# Reshaping a nanobody against a bacterial nucleotidyl transferase domain

The starting design was a 116-residue nanobody set against a bacterial protein containing a polymerase nucleotidyl transferase domain. Every structure and every change in binding described here came from computation, not experiment.

Target sequence: MAAEKTKLIKTIDKFIKETNKRFAIKRVVLFGSFVDGRYKKYSDIDLAVVSDGFKNMNYFDRLVALGTIAWKTKTTEIEALGFTEKEYKKADDMDILGEIKKNGKIIYENTALYRRNKDSAK

Starting nanobody: EVQLVESGGGLVQAGGSLRLFCAASGFTISNYTMAWLRQAPGKRREWVALILASGYPFYADSVKDRFTISRDNAKNTVSLQMNSLKPEDTAIYFCARAYLPDDILWGQGTQVTVSS

Folding the sequences together gives this model.
Amino acid sequence: MAAEKTKLIKTIDKFIKETNKRFAIKRVVLFGSFVDGRYKKYSDIDLAVVSDGFKNMNYFDRLVALGTIAWKTKTTEIEALGFTEKEYKKADDMDILGEIKKNGKIIYENTALYRRNKDSAK
Amino acid sequence: EVQLVESGGGLVQAGGSLRLFCAASGFTISNYTMAWLRQAPGKRREWVALILASGYPFYADSVKDRFTISRDNAKNTVSLQMNSLKPEDTAIYFCARAYLPDDILWGQGTQVTVSS
Repeated sequence: MAAEKTKLIKTIDKFIKETNKRFAIKRVVLFGSFVDGRYKKYSDIDLAVVSDGFKNMNYFDRLVALGTIAWKTKTTEIEALGFTEKEYKKADDMDILGEIKKNGKIIYENTALYRRNKDSAK
Repeated sequence: EVQLVESGGGLVQAGGSLRLFCAASGFTISNYTMAWLRQAPGKRREWVALILASGYPFYADSVKDRFTISRDNAKNTVSLQMNSLKPEDTAIYFCARAYLPDDILWGQGTQVTVSS
């Protein structure tokens, strides 16, 4: 119970920390079976990662980049998708991102990111 | 040894339908995002569709509303239903296990030819 929640939080935080080094994250949304309350095993953690660092990447290349981070951080129970802020704002009920926005839970948000030129060395 | 094997390609008239299958062996697809990509003669390989381990699908704009990606974890297969086919859909179609940029597992591909 508490130990499982702590491990889940630590897993997600490790992934977000490393991802933020490559893609300046605006927000992360948790979705899928975990949000629905049906999750009893930590086999799949579905995250939508919103960053303008994905602007020139198709969904497949974004998936591969985020999967690489999950593998390197040993957080491979995370399945992460990348979206731009524009895609996130334009999503409607008829597409998957619209469902993520409707049924997902924002677990990370950086409201000050757009004002800063983050260190490119990260 | 891990493998992906595509099947179901062939020659079809424009406006027709075709269903591709991808059988995985040596690993269980249930934990992976699976994808279809295609390569037309003289062109770069392009992404067509992907489906998360959770079952959420995503599509390239050029095939949205015409193609449906599905997974059957019990049979360890991924499929691509292709409807309203156009000559520009002519390509070799590849199944992929998408994970690492240098460690994507690919099948050998199956030819789809759409005649006008």

Residues are numbered sequentially along each chain, not by an antibody scheme. The nanobody's Ala35, Leu37, Trp47, Leu50, Ala98 and Ile104 gathered around the target's helical Tyr59 and Phe60. CDR3 continued along that helix to Trp71, while CDR2 covered the target's Phe31, Leu81, Phe83 and Ile96. In CDR1, Thr33 hydrogen-bonded to the target's Glu79.

Each trial made substitutions in the template, meaning the best nanobody so far, and was compared with it.

## 1. Tyr56Thr

Tyr56 in CDR2 rested on the target's Ile96. The calculation disfavored replacing it with threonine, and the template stayed. No reliable binding pose emerged, so the cause is uncertain, though losing a broad ring may have left too little hydrophobic contact here.

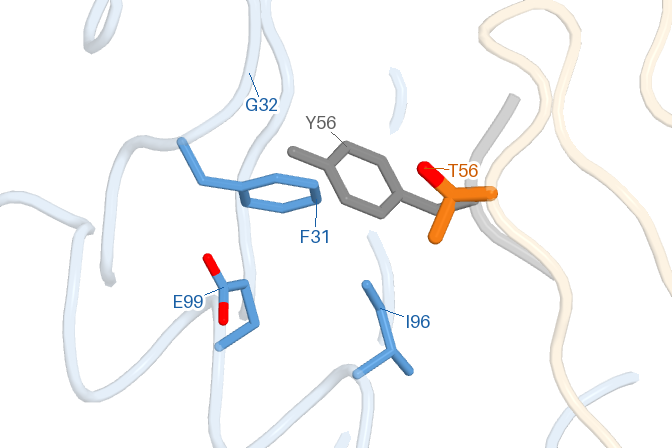
Tyr56Thr near Phe31 and Ile96, with the old side chain gray, the new one orange and the target's residues blue. Each close-up shows one of several predicted models, with close polar atoms joined by dashes; the text goes by what most predictions agree on, which may be fewer bonds.

## 2. Leu50Val and Pro101Ile

Leu50 in CDR2 touched the target's Tyr59, and Pro101 in CDR3 lay against its Val64 and Thr68. Shortening the first while enlarging the second was expected to hurt, so neither was kept. The nanobody could not be placed with confidence, and the blame could lie with either substitution.

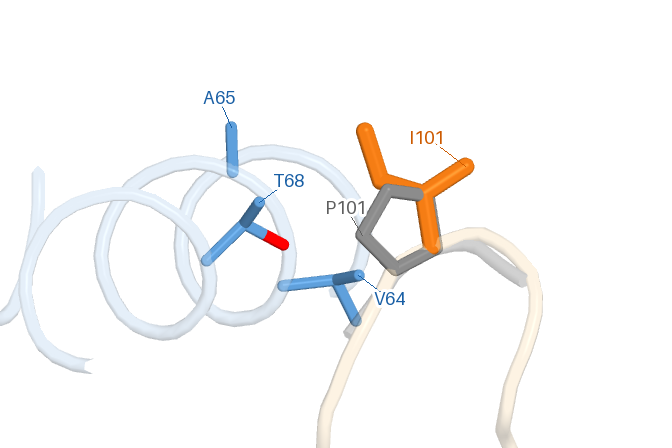
Pro101Ile beside the target's Val64, Ala65 and Thr68.

## 3. Thr33Pro

Besides its hydrogen bond to Glu79, CDR1's Thr33 contacted the target's Leu63. Proline here was favored by the calculation and entered the template. The hydrogen bond disappeared, but Pro33 kept the Leu63 contact and the nanobody's Leu50 joined it there. A rigid, nonpolar ring probably suited this hydrophobic spot better than a hydroxyl did.

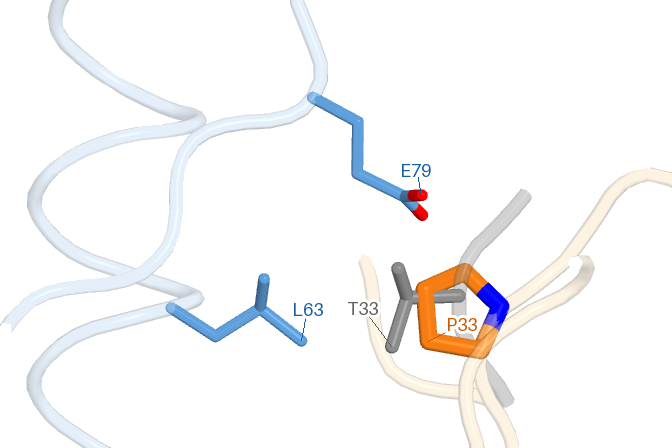
Thr33Pro with the target's Leu63 and Glu79.

## 4. Pro57Thr

Pro57 in CDR2 had no consistent contact with the target. Threonine made little predicted difference and was not adopted. It grazed the target's Ile96, while the backbone of the nanobody's Ala53 and Ser54 formed hydrogen bonds to Glu79. Why these bonds brought no benefit is unclear.

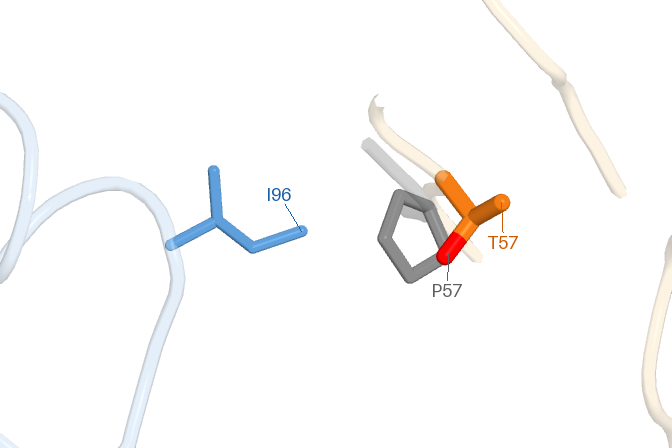
Pro57Thr near the target's Ile96.

## 5. Phe58Val and Ala98Tyr

CDR2's Phe58 nestled among the target's Tyr59, Leu81, Phe83 and Ile96, and CDR3's Ala98 faced its Phe60. Together, the substitutions were expected to hurt badly and were discarded. There was no dependable pose to inspect. Valine may have left a cavity, tyrosine may have crowded the helix, or both.

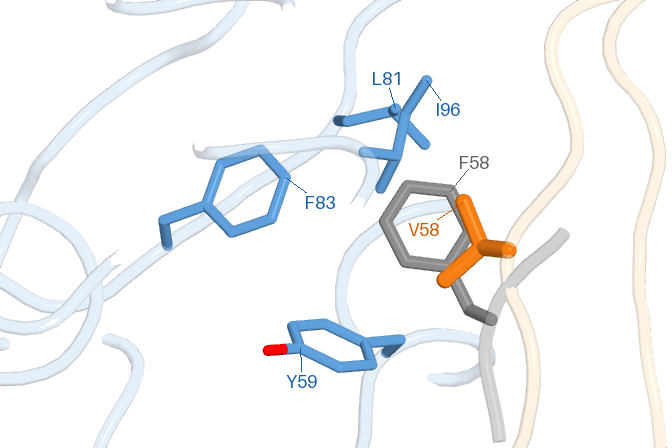
Phe58Val among the target's Tyr59, Leu81, Phe83 and Ile96.

## 6. Ala53Thr, Ala98Val and Leu100Tyr

Ala53 in CDR2 only brushed the target's Glu79. In CDR3, Ala98 met Phe60 and Leu100 met Trp71. The calculation favored this trio, which became part of the template.

Thr53 hydrogen-bonded to the target's Asp44 and Glu79. Val98 reached Leu63 as well as Phe60, and Tyr100 spread along the helix over Val64, Gly67, Thr68 and Trp71. A hydroxyl for the acids and more surface against the helix both make chemical sense, but this trial could not apportion the credit.

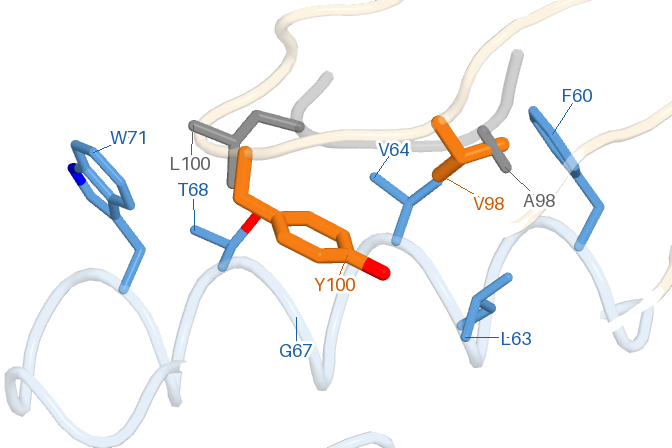
Leu100Tyr and Ala98Val along the target's helix from Phe60 to Trp71.

## 7. Leu52Phe and Tyr56Thr

Within CDR2, Leu52 now contacted the target's Leu63 and Glu79, while Tyr56 covered Phe31 and Ile96. The calculation was essentially indifferent to this pair, and the template stood. Phe52 reached the target's Phe31, Asp46, Glu79, Ala80 and Leu81, while Thr56 held only Phe31. Since Tyr56Thr alone had been disfavored on an earlier template, the new ring may have compensated for the lost one.

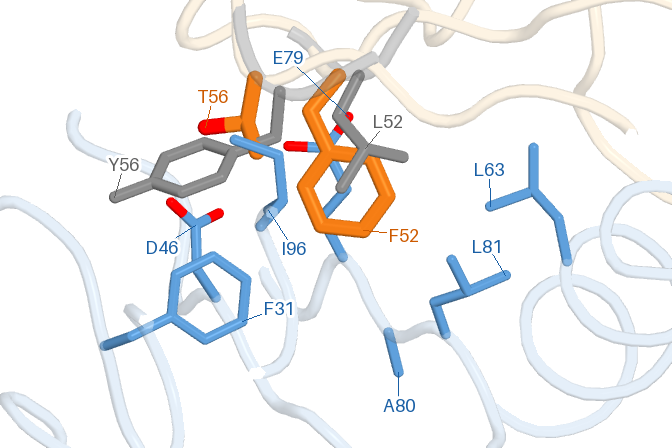
Leu52Phe and Tyr56Thr around the target's Phe31, Glu79, Leu81 and Ile96.

## 8. Leu50Glu and Ser54Tyr

Leu50 sat against the target's Tyr59 and Leu63, and Ser54, also in CDR2, skimmed Asp46 and Glu79. This combination was strongly disfavored by the calculation and dropped. It yielded no trustworthy pose. Burying a charge among hydrophobic residues is a plausible cause, although the bulky Tyr54 may also have contributed.

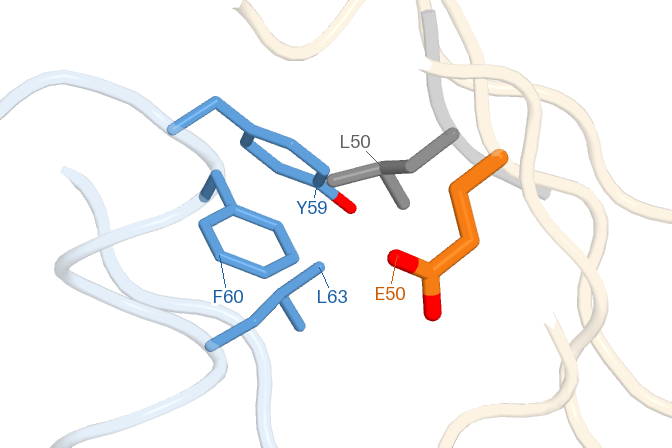
Leu50Glu facing the target's Tyr59, Phe60 and Leu63.

## 9. Phe58Leu

The nanobody's Phe58 still lay among the target's Tyr59, Leu81, Phe83 and Ile96. Leucine was expected neither to help nor to hurt, so the template was unchanged. Leu58 lost Phe83 but retained the rest, and the nanobody's Asp102 gained a hydrogen bond to Thr68. The pocket apparently did not require an aromatic ring.

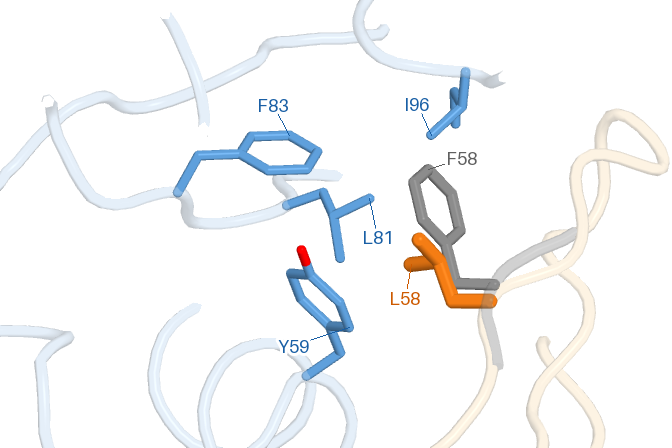
Phe58Leu with the target's Tyr59, Leu81, Phe83 and Ile96.

## 10. Tyr99Asn

Tyr99 in CDR3 made no lasting contact with the target. Asparagine left predicted binding about level and was not kept. It found no steady partner either, which may explain the indifference, although neighboring Tyr100 traded the target's Val64 and Thr68 for Thr76.

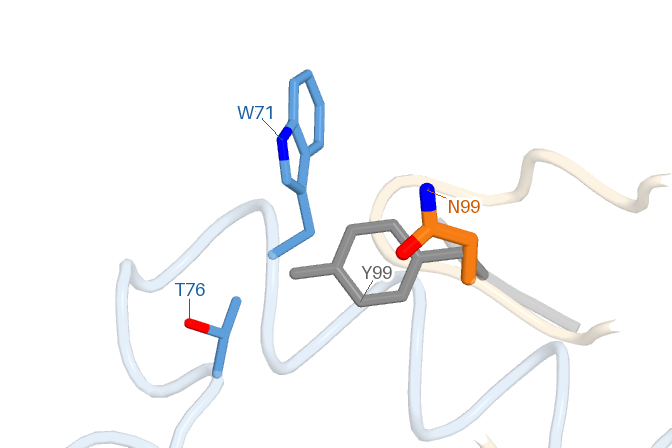
Tyr99Asn near the target's Trp71 and Thr76.

## 11. Phe58Leu and Pro101Ala

The substitution from trial 9, in the pocket by the target's Tyr59 and Leu81, was paired with one at Pro101, which now leaned on Trp71. The pair was expected to help, and both were carried forward.

Leu58 again gave up Phe83. Ala101 formed a backbone hydrogen bond to the target's Thr68, and the nanobody's Ile104 gained Val64. Because Phe58Leu alone had been neutral, Pro101Ala probably made the difference. Replacing proline frees a backbone NH and may have let the loop settle against the helix.

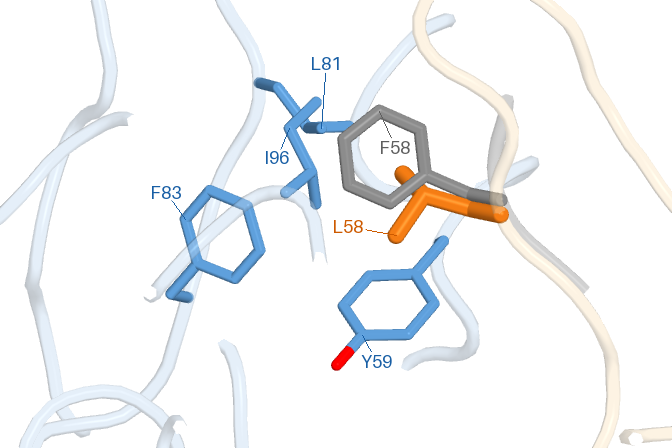
Phe58Leu in the pocket formed by the target's Tyr59, Leu81, Phe83 and Ile96.

## 12. Val98Tyr and Ile104Leu

In CDR3, Val98 touched the target's Phe60 and Leu63, and Ile104 touched Phe60 and Val64. The calculation disfavored these substitutions by a wide margin, and the template remained.

Tyr98 contacted Leu63 and Val64 but not Phe60, while Leu104 kept only Phe60. The nanobody's Leu37 and Leu50 also lost their hold on Phe60. Tyrosine may have wedged the core apart, which would fit trial 5, though it was never tested alone.

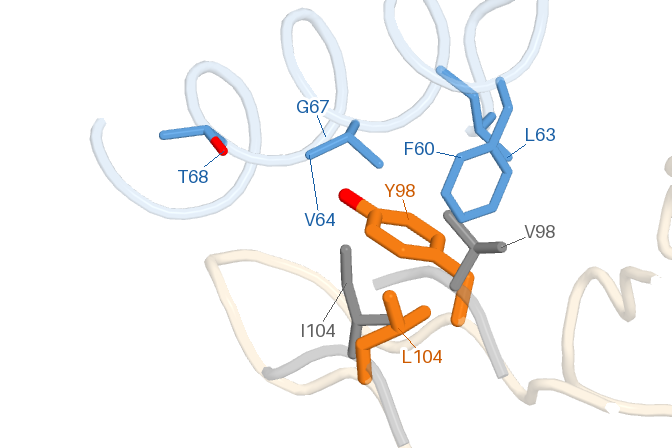
Val98Tyr and Ile104Leu by the target's Phe60, Leu63 and Val64.

## 13. Tyr100Leu

Tyr100 in CDR3 lay across the target's Thr68 and Trp71. Going back to leucine was expected to hurt, so tyrosine stayed. Leu100 reached only Trp71, and both Ala101's hydrogen bond and Ile104's contact with Val64 vanished. This lone substitution suggests that the ring helped seat the whole loop.

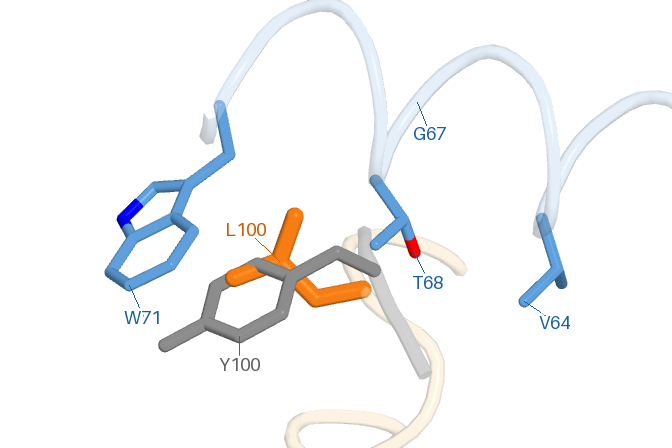
Tyr100Leu beside the target's Gly67, Thr68 and Trp71.

## 14. Ser54Arg and Pro57Thr

In CDR2, Ser54 was just within reach of the target's Glu79, and Pro57 still lacked a steady partner. This pair was favored by the calculation and joined the template.

Arg54 formed salt bridges with the target's Asp44 and Asp46 and a hydrogen bond to its Ser33, whereas Thr57 merely grazed Asp95. Pro57Thr had been neutral on an earlier template, so the gain most likely came from placing a long, positive side chain in an acidic patch.

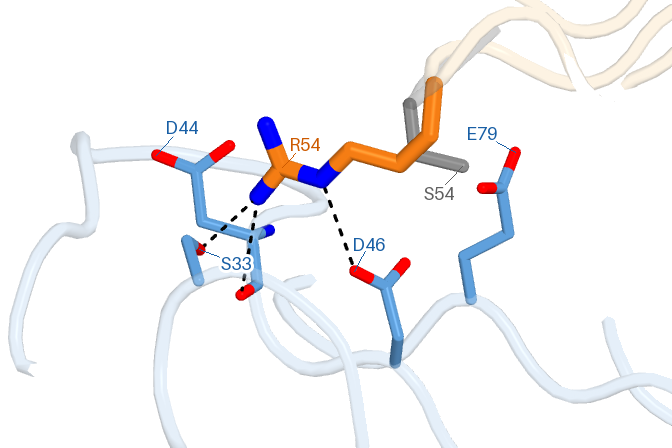
Ser54Arg with the target's Ser33, Asp44, Asp46 and Glu79.

## 15. Leu50Tyr and Tyr99Phe

Leu50 contacted the target's Tyr59 and Leu63, while the nanobody's Tyr99 hovered at the edge of Gly67, Trp71 and Thr76. The calculation disfavored the pair, and neither was retained. Tyr50 added Phe60 and Leu81, and Phe99 settled onto Trp71 and Thr76. These richer contacts do not explain the result, though the nanobody's Trp47 and Tyr56 lost some contact, perhaps through crowding.

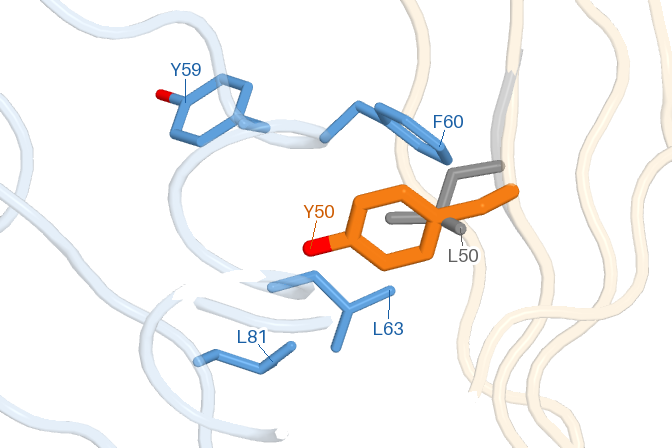
Leu50Tyr among the target's Tyr59, Phe60, Leu63 and Leu81.

## 16. Leu50Val, Arg54Gln and Ala101Met

Leu50 rested on the target's Tyr59 and Leu63, Arg54 engaged Ser33, Asp44 and Asp46, and Ala101's backbone bonded to Thr68. Changing all three was expected to hurt, and the template held.

Val50 scarcely reached Phe60 and Leu63. Gln54 hydrogen-bonded to Asp46 but could not form salt bridges, while Met101 preserved the backbone bond. Looser packing and the lost charge are both reasonable suspects.

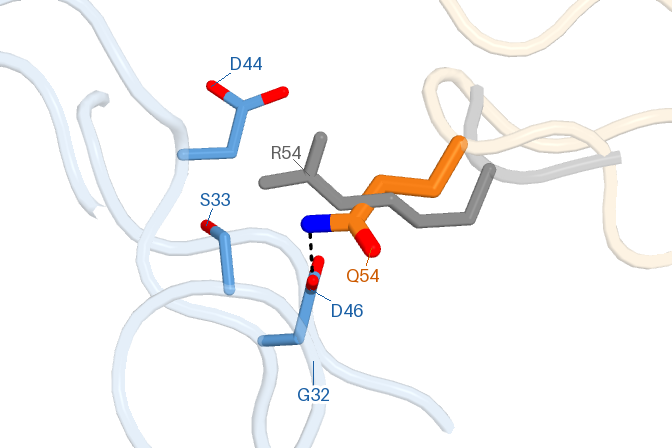
Arg54Gln near the target's Ser33, Asp44 and Asp46.

## 17. Tyr100Glu and Ile104Gln

CDR3's Tyr100 covered the target's Thr68 and Trp71, and Ile104 contacted Val64. These polar replacements were disfavored by the calculation and set aside. Glu100 retained only Trp71, and Gln104 hardly met Val64. Both probably made poor partners for this largely nonpolar helix face.

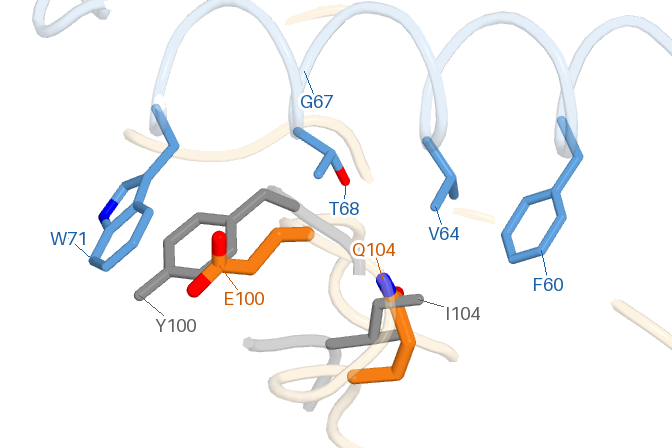
Tyr100Glu and Ile104Gln along the target's Val64, Thr68 and Trp71.

## The final design

The best design came from trial 14 and carried Thr33Pro, Ala53Thr, Ser54Arg, Pro57Thr, Phe58Leu, Ala98Val, Leu100Tyr and Pro101Ala. The calculation favored it far above the start and modelled its interface with confidence.

Final nanobody: EVQLVESGGGLVQAGGSLRLFCAASGFTISNYPMAWLRQAPGKRREWVALILTRGYTLYADSVKDRFTISRDNAKNTVSLQMNSLKPEDTAIYFCARVYYADDILWGQGTQVTVSS

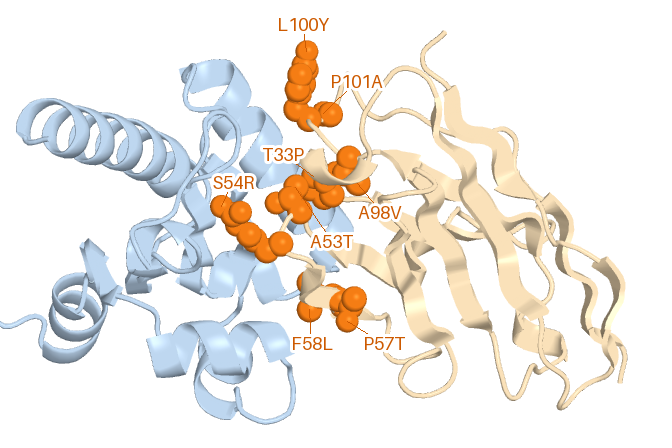
The final complex, with the target pale blue, the nanobody pale orange and side chains that differ from the start as orange spheres.

## What this target wants

The predictions favor a snug hydrophobic core around the target's Tyr59, Phe60 and Leu63. The nanobody supplied it with Pro33, Ala35, Leu50 and Val98, backed by framework residues Leu37, Trp47 and Trp106. Farther along the helix, they favor an aromatic Tyr100 against Thr68 and Trp71, a backbone at position 101 able to bond to Thr68, and nonpolar Ile104 on Val64.

At the target's acidic Asp44, Asp46 and Glu79, the favored design offered a positive Arg54 and a hydrogen-bonding Thr53. Its Tyr56 covered Phe31 and Ile96, while either leucine or phenylalanine served at nanobody position 58. Positions 57 and 99 appeared to matter little.

The predictions argue against removing the ring at nanobody position 100, or at 56 without compensation. They also caution against tyrosine at 98, a shorter, bulkier or charged residue at 50, and polar replacements along the helix face, although those were tested only in combination with other substitutions.